# Substitutions in a nanobody against a BFN domain-containing protein

The target was a BFN domain-containing protein from Bacillota: MIEMYVLNVAFFQEGGGFAVLLCDKNNKMVLPIFIGPLEAQSIALALEKQQLPRPITHDLMVNIFQKFGISIQKVVITDIKDGTYYAELYLKDYNNVISVIDSRPSDAIALALRTNSPIYMAPKLIEFTYKYEELIPQ

The starting nanobody, numbered sequentially along its chain: QVQLQESGGGLVQAGGSLRLSCAASGSDVGYFVAGWYRQAPGKQREFVAISMGLKINYAGSVKGRFTISRDNAKNTVYLQMNSLEPEDTAVYYCNVLTPGGKYWGQGTQVTVSA

Folding the sequences together gives this model.
Amino acid sequence: MIEMYVLNVAFFQEGGGFAVLLCDKNNKMVLPIFIGPLEAQSIALALEKQQLPRPITHDLMVNIFQKFGISIQKVVITDIKDGTYYAELYLKDYNNVISVIDSRPSDAIALALRTNSPIYMAPKLIEFTYKYEELIPQ
Amino acid sequence: QVQLQESGGGLVQAGGSLRLSCAASGSDVGYFVAGWYRQAPGKQREFVAISMGLKINYAGSVKGRFTISRDNAKNTVYLQMNSLEPEDTAVYYCNVLTPGGKYWGQGTQVTVSA
């Protein structure tokens, strides 16, 4: 598994959409993952450490986890099937039991950023990456 | 699934120009990233140009001579190649990233004679 960080959220005017850009720790490759506008907003808020006056869905989920002694161990972007990226959310409960929950990457990333949890990419997804220097001018 | 078809390659004299086209077709033709790569005989494929939203980047060897552009109504990506040099001789491949994945064309040959 390859550890990743969230580089940014990008808006694509030509296609009318958003992508979260995941980058490896050595700034060699970037995985763009297409996401919805609300998910892009949630990720952007977490990246900039901004809070709205009321908790949004991902804030509420973190509050629930904290209330019940649940911690996020890691997030893994695992696969792409028919244009959909898949993620796994690794949760540890108050009994130290690990559960793996299917998640959209957007939700898993939004939660990982709020909890400072590590994000990983499965090596099979390398073929969907671009070189960092190709996307990010030096 | 997306299919990419490059066209516009051919033989041209040094200093000449060509315009490559890459037409996308299929169920999933909206794309956010489009790029051009090239492979000369006996060499590894190398980056030429990429467009991601409003961001455009070029390989240093083609900057100022080549221009990537796109026509969203036709789902077509272009590479305008000016001031061609013999070192630009290669098979040129287009690449797009769509919600459905990353796709490559089969390539078009560009040959620049001295």

All structures and effects described here were computed, and none was confirmed by experiment.

1. The first step changed the nanobody's isoleucine 50 to arginine and threonine 98 to serine. Ile50, in CDR2, lay against the target's Tyr130 and Leu135, while Thr98, in CDR3, had no consistent contact. The variant was predicted to bind far worse than the starting design and could not be placed reliably. A charge forced against a hydrophobic patch was a plausible cause, though this step could not separate the substitutions.

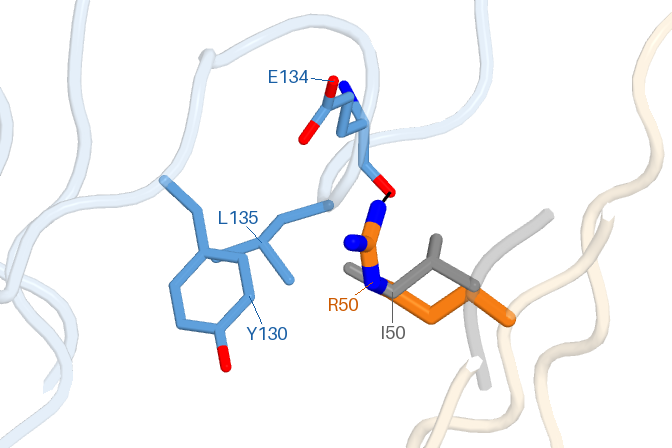
Isoleucine 50 to arginine near Tyr130, Glu134 and Leu135, with the old side chain gray, the new one orange and the target's residues blue. These views use one predicted model apiece and draw its polar contacts as dashes; only those that persist from model to model count as bonds in the text.

2. Glycine 53 to alanine, in CDR2, was paired with lysine 102 to serine, in CDR3. Gly53 only grazed the target's Phe12, whereas Lys102 rested on its Phe128 and Tyr130 and hydrogen-bonded to the backbone of its Thr129. The pair was predicted to weaken binding greatly, leaving no dependable model of the complex. Serine probably could not match lysine's reach, although the alanine may also have contributed.

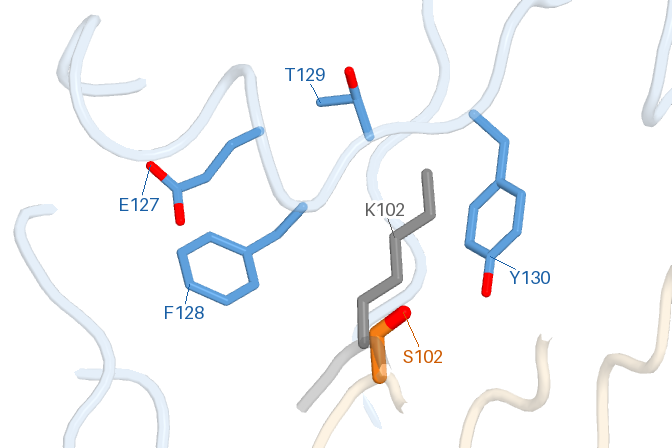
Lysine 102 to serine, with the target's Glu127, Phe128, Thr129 and Tyr130.

3. Within CDR3, leucine 97 went to proline and threonine 98 to valine. Leu97 sat against the target's Pro32 and Tyr130, and Thr98 had no regular partner. This was expected to be a much weaker binder, and its position on the target was uncertain. Proline restricts the backbone and lacks an amide hydrogen, so it may have distorted the loop, but the valine could not be excluded.

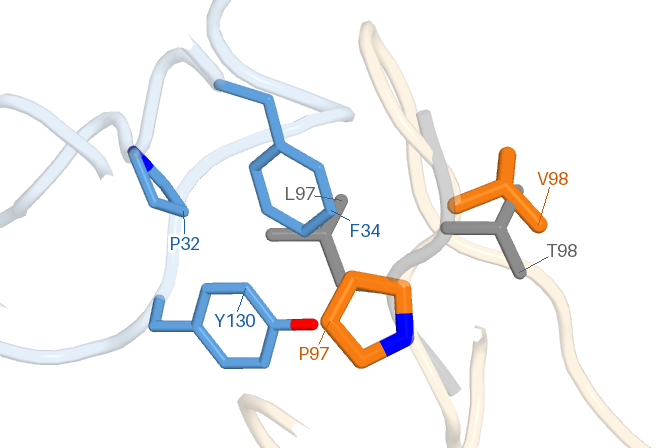
Leucine 97 to proline and threonine 98 to valine, with the target's Pro32, Phe34 and Tyr130.

4. Phenylalanine 32 to isoleucine, in CDR1, came with isoleucine 50 to tryptophan. The nanobody's Phe32 touched the target's Phe12 and Phe34, and Ile50 touched its Tyr130 and Leu135. By the model, the variant was far less likely to bind, and no convincing arrangement emerged. Both positions stayed hydrophobic, which suggested a problem of shape: the loss of a flat ring at 32, excess bulk at 50, or both.

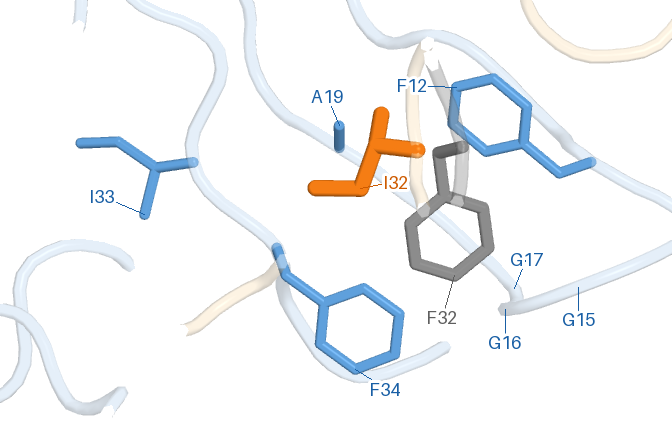
Phenylalanine 32 to isoleucine, with target residues including Phe12, Gly17 and Phe34.

5. Asparagine 95, at the base of CDR3, was changed to phenylalanine. It had both pressed against and hydrogen-bonded to the target's Tyr130. This substitution alone was predicted to be severely damaging, and the nanobody no longer had a well-defined placement. A phenyl ring cannot keep that hydrogen bond, and it may also have crowded the tyrosine.

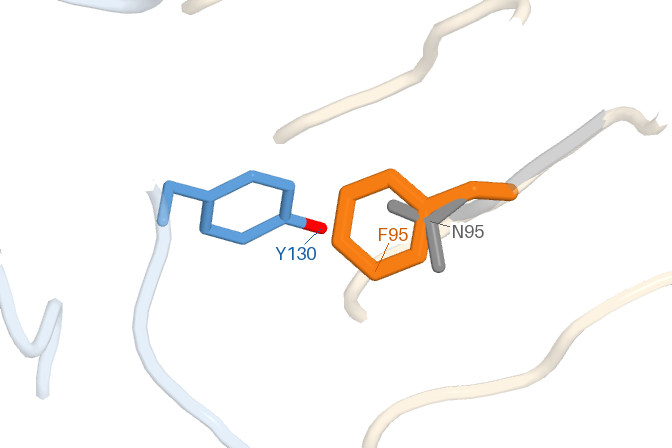
Asparagine 95 to phenylalanine beside the target's Tyr130, with the variant laid onto the earlier design's pose.

6. Proline 99, a CDR3 residue resting on the target's Phe34, became serine. The substitution was predicted to be tolerated, with little change either way, so the starting design remained the best so far. Ser99 still met Phe34, and the framework's Arg70 gained a salt bridge to the target's Glu14. The contact at 99 apparently did not require a proline ring.

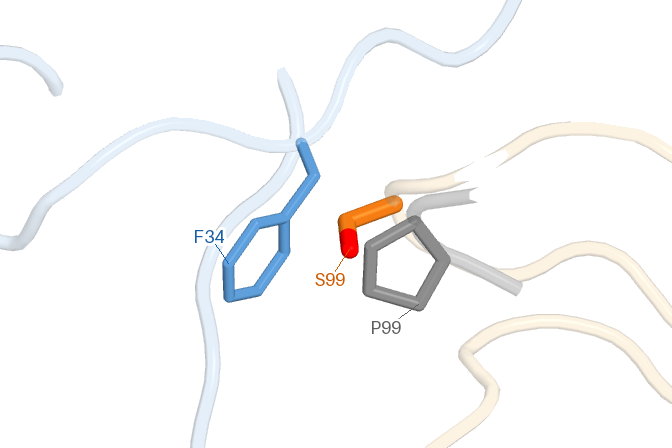
Proline 99 to serine, with the target's Phe34.

7. This step combined glycine 53 to tyrosine with proline 99 to arginine. Gly53 brushed the target's Phe12, and Pro99 lay on its Phe34. The variant was predicted to bind worse. Yet Tyr53 spread over the target's Phe11, Phe12 and Gln13, Arg99 kept Phe34, and the nanobody's Arg70 again formed its salt bridge. These contacts did not explain the decline, though they showed that position 53 had room for a side chain.

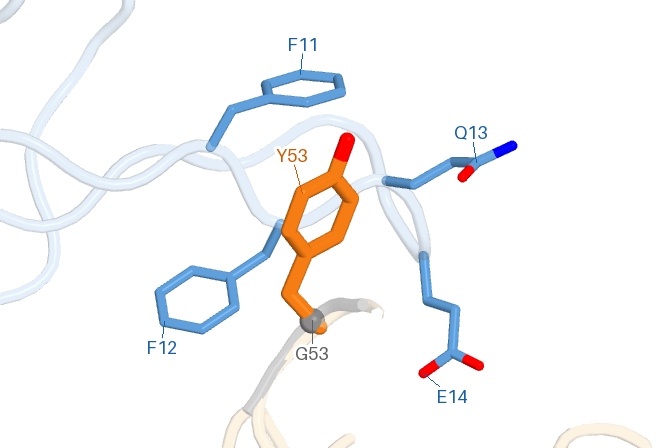
Glycine 53 to tyrosine, with the target's Phe11, Phe12, Gln13 and Glu14.

8. Threonine 98, which had no lasting contact with the target, was changed to serine on its own. Predicted binding was essentially unchanged, and the substitution was not kept. Ser98 just reached the target's Phe34. Because the serine was harmless here, Arg50 became the likely cause of the loss in step 1.

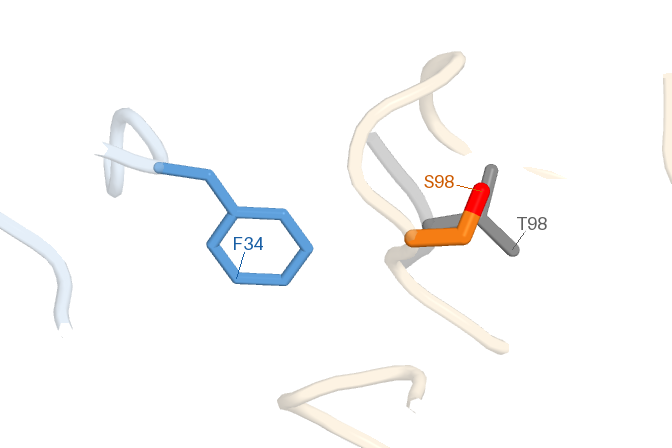
Threonine 98 to serine, with the target's Phe34.

9. Glycine 53 to alanine was combined with asparagine 95 to aspartate. Gly53 skimmed the target's Phe12, and Asn95 lay hydrogen-bonded against its Tyr130. The pair was predicted to weaken binding sharply, and the model found no trustworthy complex. Aspartate has nearly the shape of asparagine but is charged and lacks its side-chain hydrogen bond donor, either of which could have mattered. However, Ala53 had also been present in step 2 and remained a suspect.

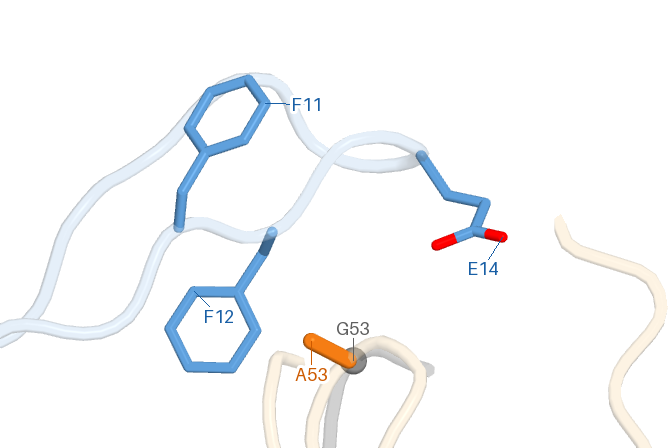
Glycine 53 to alanine, with the target's Phe11, Phe12 and Glu14.

10. In CDR1, glycine 30 to isoleucine accompanied valine 33 to isoleucine. Gly30 had no stable contact, and Val33 touched the target's Tyr130. The variant was expected to be a stronger binder and became the best design so far, carrying both substitutions forward. Ile30 lightly touched the target's Glu14 and Gly15, and Ile33 reached its Leu135 as well as Tyr130, while the nanobody's Arg70 came away from Glu14. Fuller hydrophobic packing probably helped, though neither isoleucine was tested alone.

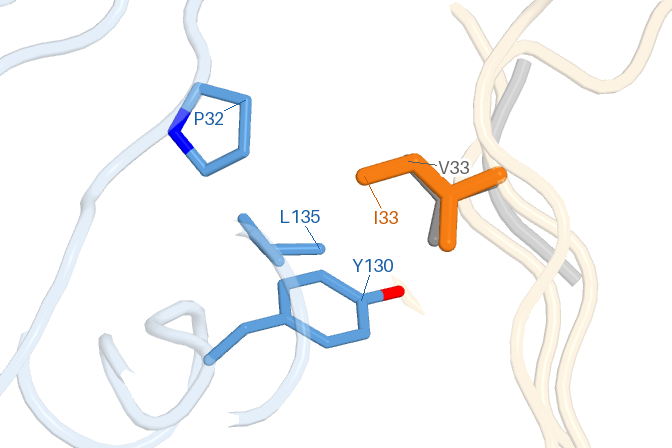
Valine 33 to isoleucine, with the target's Pro32, Tyr130 and Leu135.

11. Two CDR2 residues changed, methionine 52 to tyrosine and asparagine 57 to phenylalanine. In the best design so far, Met52 touched the target's Leu135, and Asn57 lay against its Pro137 while hydrogen-bonding to the backbone of its Glu133 and Glu134. The variant was predicted to bind far worse. Tyr52 met Phe12 and Leu135, but Phe57 kept only Pro137, and the nanobody's Ile33 and Ile50 both lost Leu135. The missing hydrogen bonds and the disturbed packing were both plausible causes.

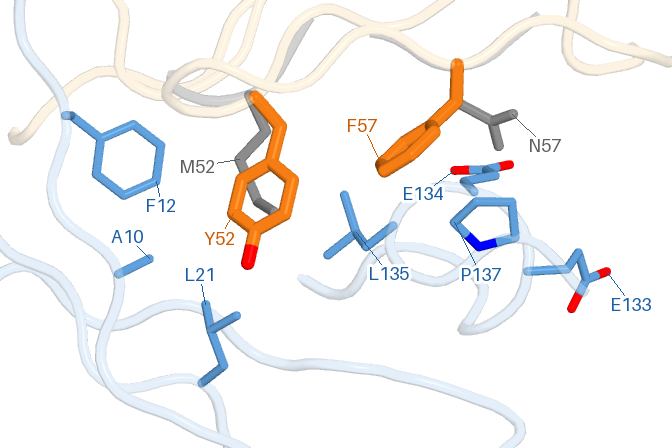
Methionine 52 to tyrosine and asparagine 57 to phenylalanine, with target residues including Phe12, Glu133, Glu134, Leu135 and Pro137.

12. Phenylalanine 32 to tyrosine was tried with methionine 52 to isoleucine. Phe32 sat on the target's Phe12 and Phe34, and Met52 on its Leu135. By the model, this design was less likely to bind. Tyr32 added the target's Gly17, Ile52 and Ile33 gained its Phe12, and Leu97 gained its Phe34, but Ile33 and Ile50 again lost Leu135. That loss accompanied both replacements of Met52, hinting that a flexible, unbranched chain fitted best, although each came with a second substitution.

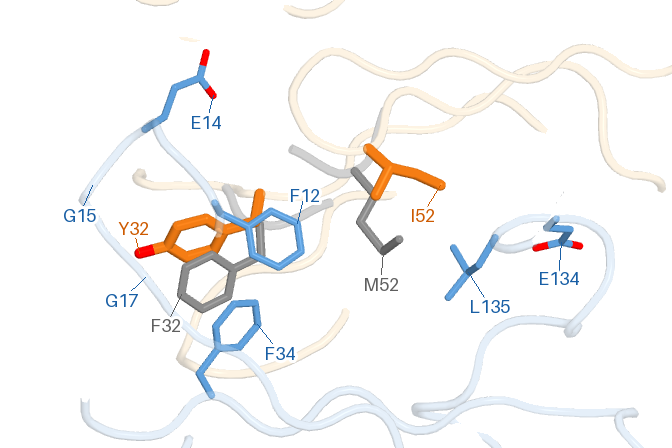
Phenylalanine 32 to tyrosine and methionine 52 to isoleucine, with target residues including Phe12, Gly17, Phe34 and Leu135.

13. Tyrosine 31, a CDR1 residue without a persistent target contact, went to aspartate. This was predicted to strengthen binding greatly, and the variant became the best design so far. Asp31 settled against the target's Phe12 and Gly15 and hydrogen-bonded to the backbone of its Gly15 and Gly17. The nanobody's Ile33 gained the target's Phe12 and Pro32, and Met52 gained its Ala10, while Phe32 left Phe12, Ile33 left Leu135, and Asn95 lost its packing on Tyr130. Glycines leave backbone amides accessible to a short carboxylate, and those bonds probably outweighed repulsion from the target's nearby Glu14.

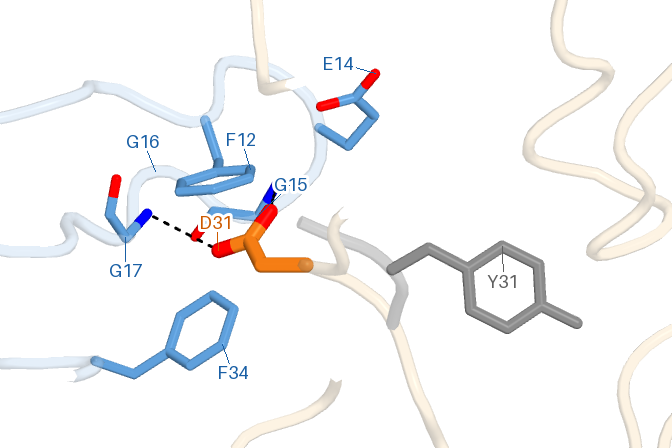
Tyrosine 31 to aspartate, with the target's Phe12, Glu14, Gly15, Gly16, Gly17 and Phe34.

14. Threonine 98, by now marginally in touch with the target's Phe34, was changed to aspartate. The variant was predicted to bind worse and was set aside. Asp98 made the same faint contact, but the target's Glu14 was no longer near Asp31, and it lost a salt bridge with the framework's Arg70 and a contact with Asn72. The new charge may have shifted the nanobody, since the local contact explained little.

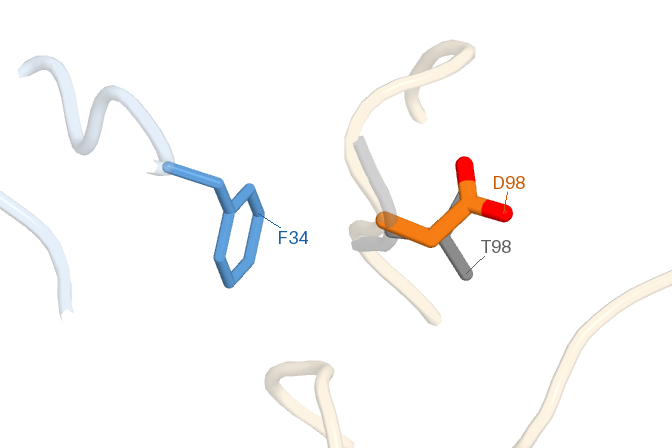
Threonine 98 to aspartate, with the target's Phe34.

15. Leucine 54 to glutamate, in CDR2, was paired with leucine 97 to methionine. Leu54 lay on the target's Gln13, and Leu97 on its Pro32, Phe34 and Tyr130. The pair was predicted to be advantageous, and both substitutions were kept. Glu54 made a backbone hydrogen bond to Gln13, and Met97 held Pro32 and Tyr130 while giving up Phe34. A polar residue may have suited that polar loop better, or methionine may have fitted more easily, but the two effects could not be separated.

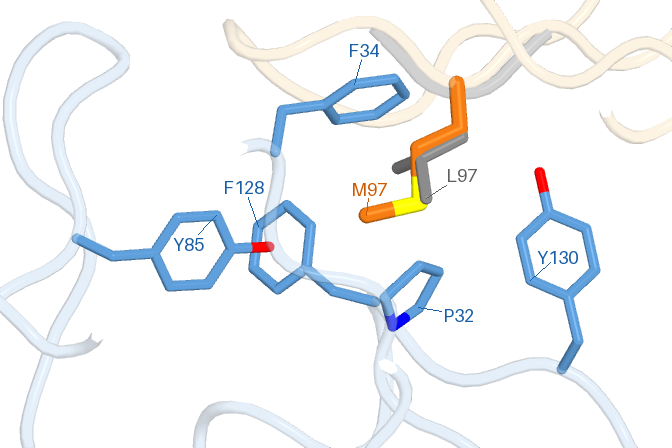
Leucine 97 to methionine, with the target's Pro32, Phe34, Tyr85, Phe128 and Tyr130.

The design from step 15 was the best overall. It carried Ile30, Asp31, Ile33, Glu54 and Met97, had a confidently modelled interface, and was predicted to bind far better than the start.

Its sequence was: QVQLQESGGGLVQAGGSLRLSCAASGSDVIDFIAGWYRQAPGKQREFVAISMGEKINYAGSVKGRFTISRDNAKNTVYLQMNSLEPEDTAVYYCNVMTPGGKYWGQGTQVTVSA

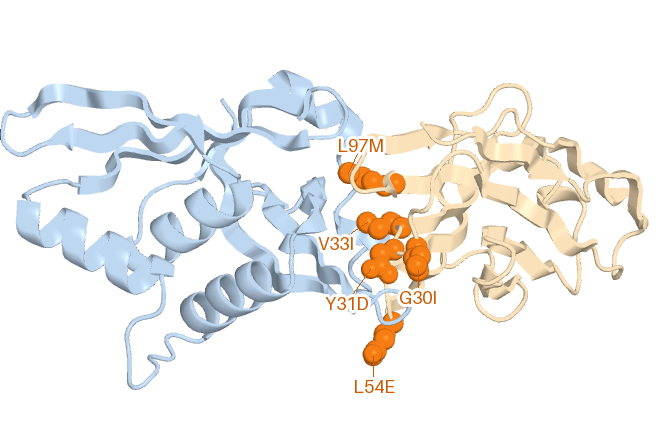
The whole final complex, with the target pale blue, the nanobody pale orange and the side chains that differ from the start as orange spheres.

The predictions favored a binder that covered the target's hydrophobic surface and anchored itself to exposed backbone. Medium-sized nonpolar side chains did the covering: Ile33, Ile50, Met52 and Met97 together met the target's Ala10, Phe12, Leu21, Pro32, Phe34, Tyr130 and Leu135. The anchors were Asp31 at the target's glycine-rich turn, the clearest single gain, Asn57 at the backbone of its Glu133 and Glu134, and the long Lys102 at that of its Thr129. A small neutral amide at 95 suited the target's Tyr130. The framework also contributed, with Tyr37 and Phe47 at the target's Glu134, and Arg70 and Asn72 at its Glu14. Serine was tolerated at 98 or 99.

The predictions argued most directly against phenylalanine at 95, aspartate at 98 and arginine at 50. Paired substitutions also counseled caution over added bulk at 50, aspartate at 95, proline at 97, and replacing Phe32, Met52, Gly53, Asn57 or Lys102. Added contacts alone did not ensure better predicted binding, and the favored designs all preserved the hydrogen-bonding anchors.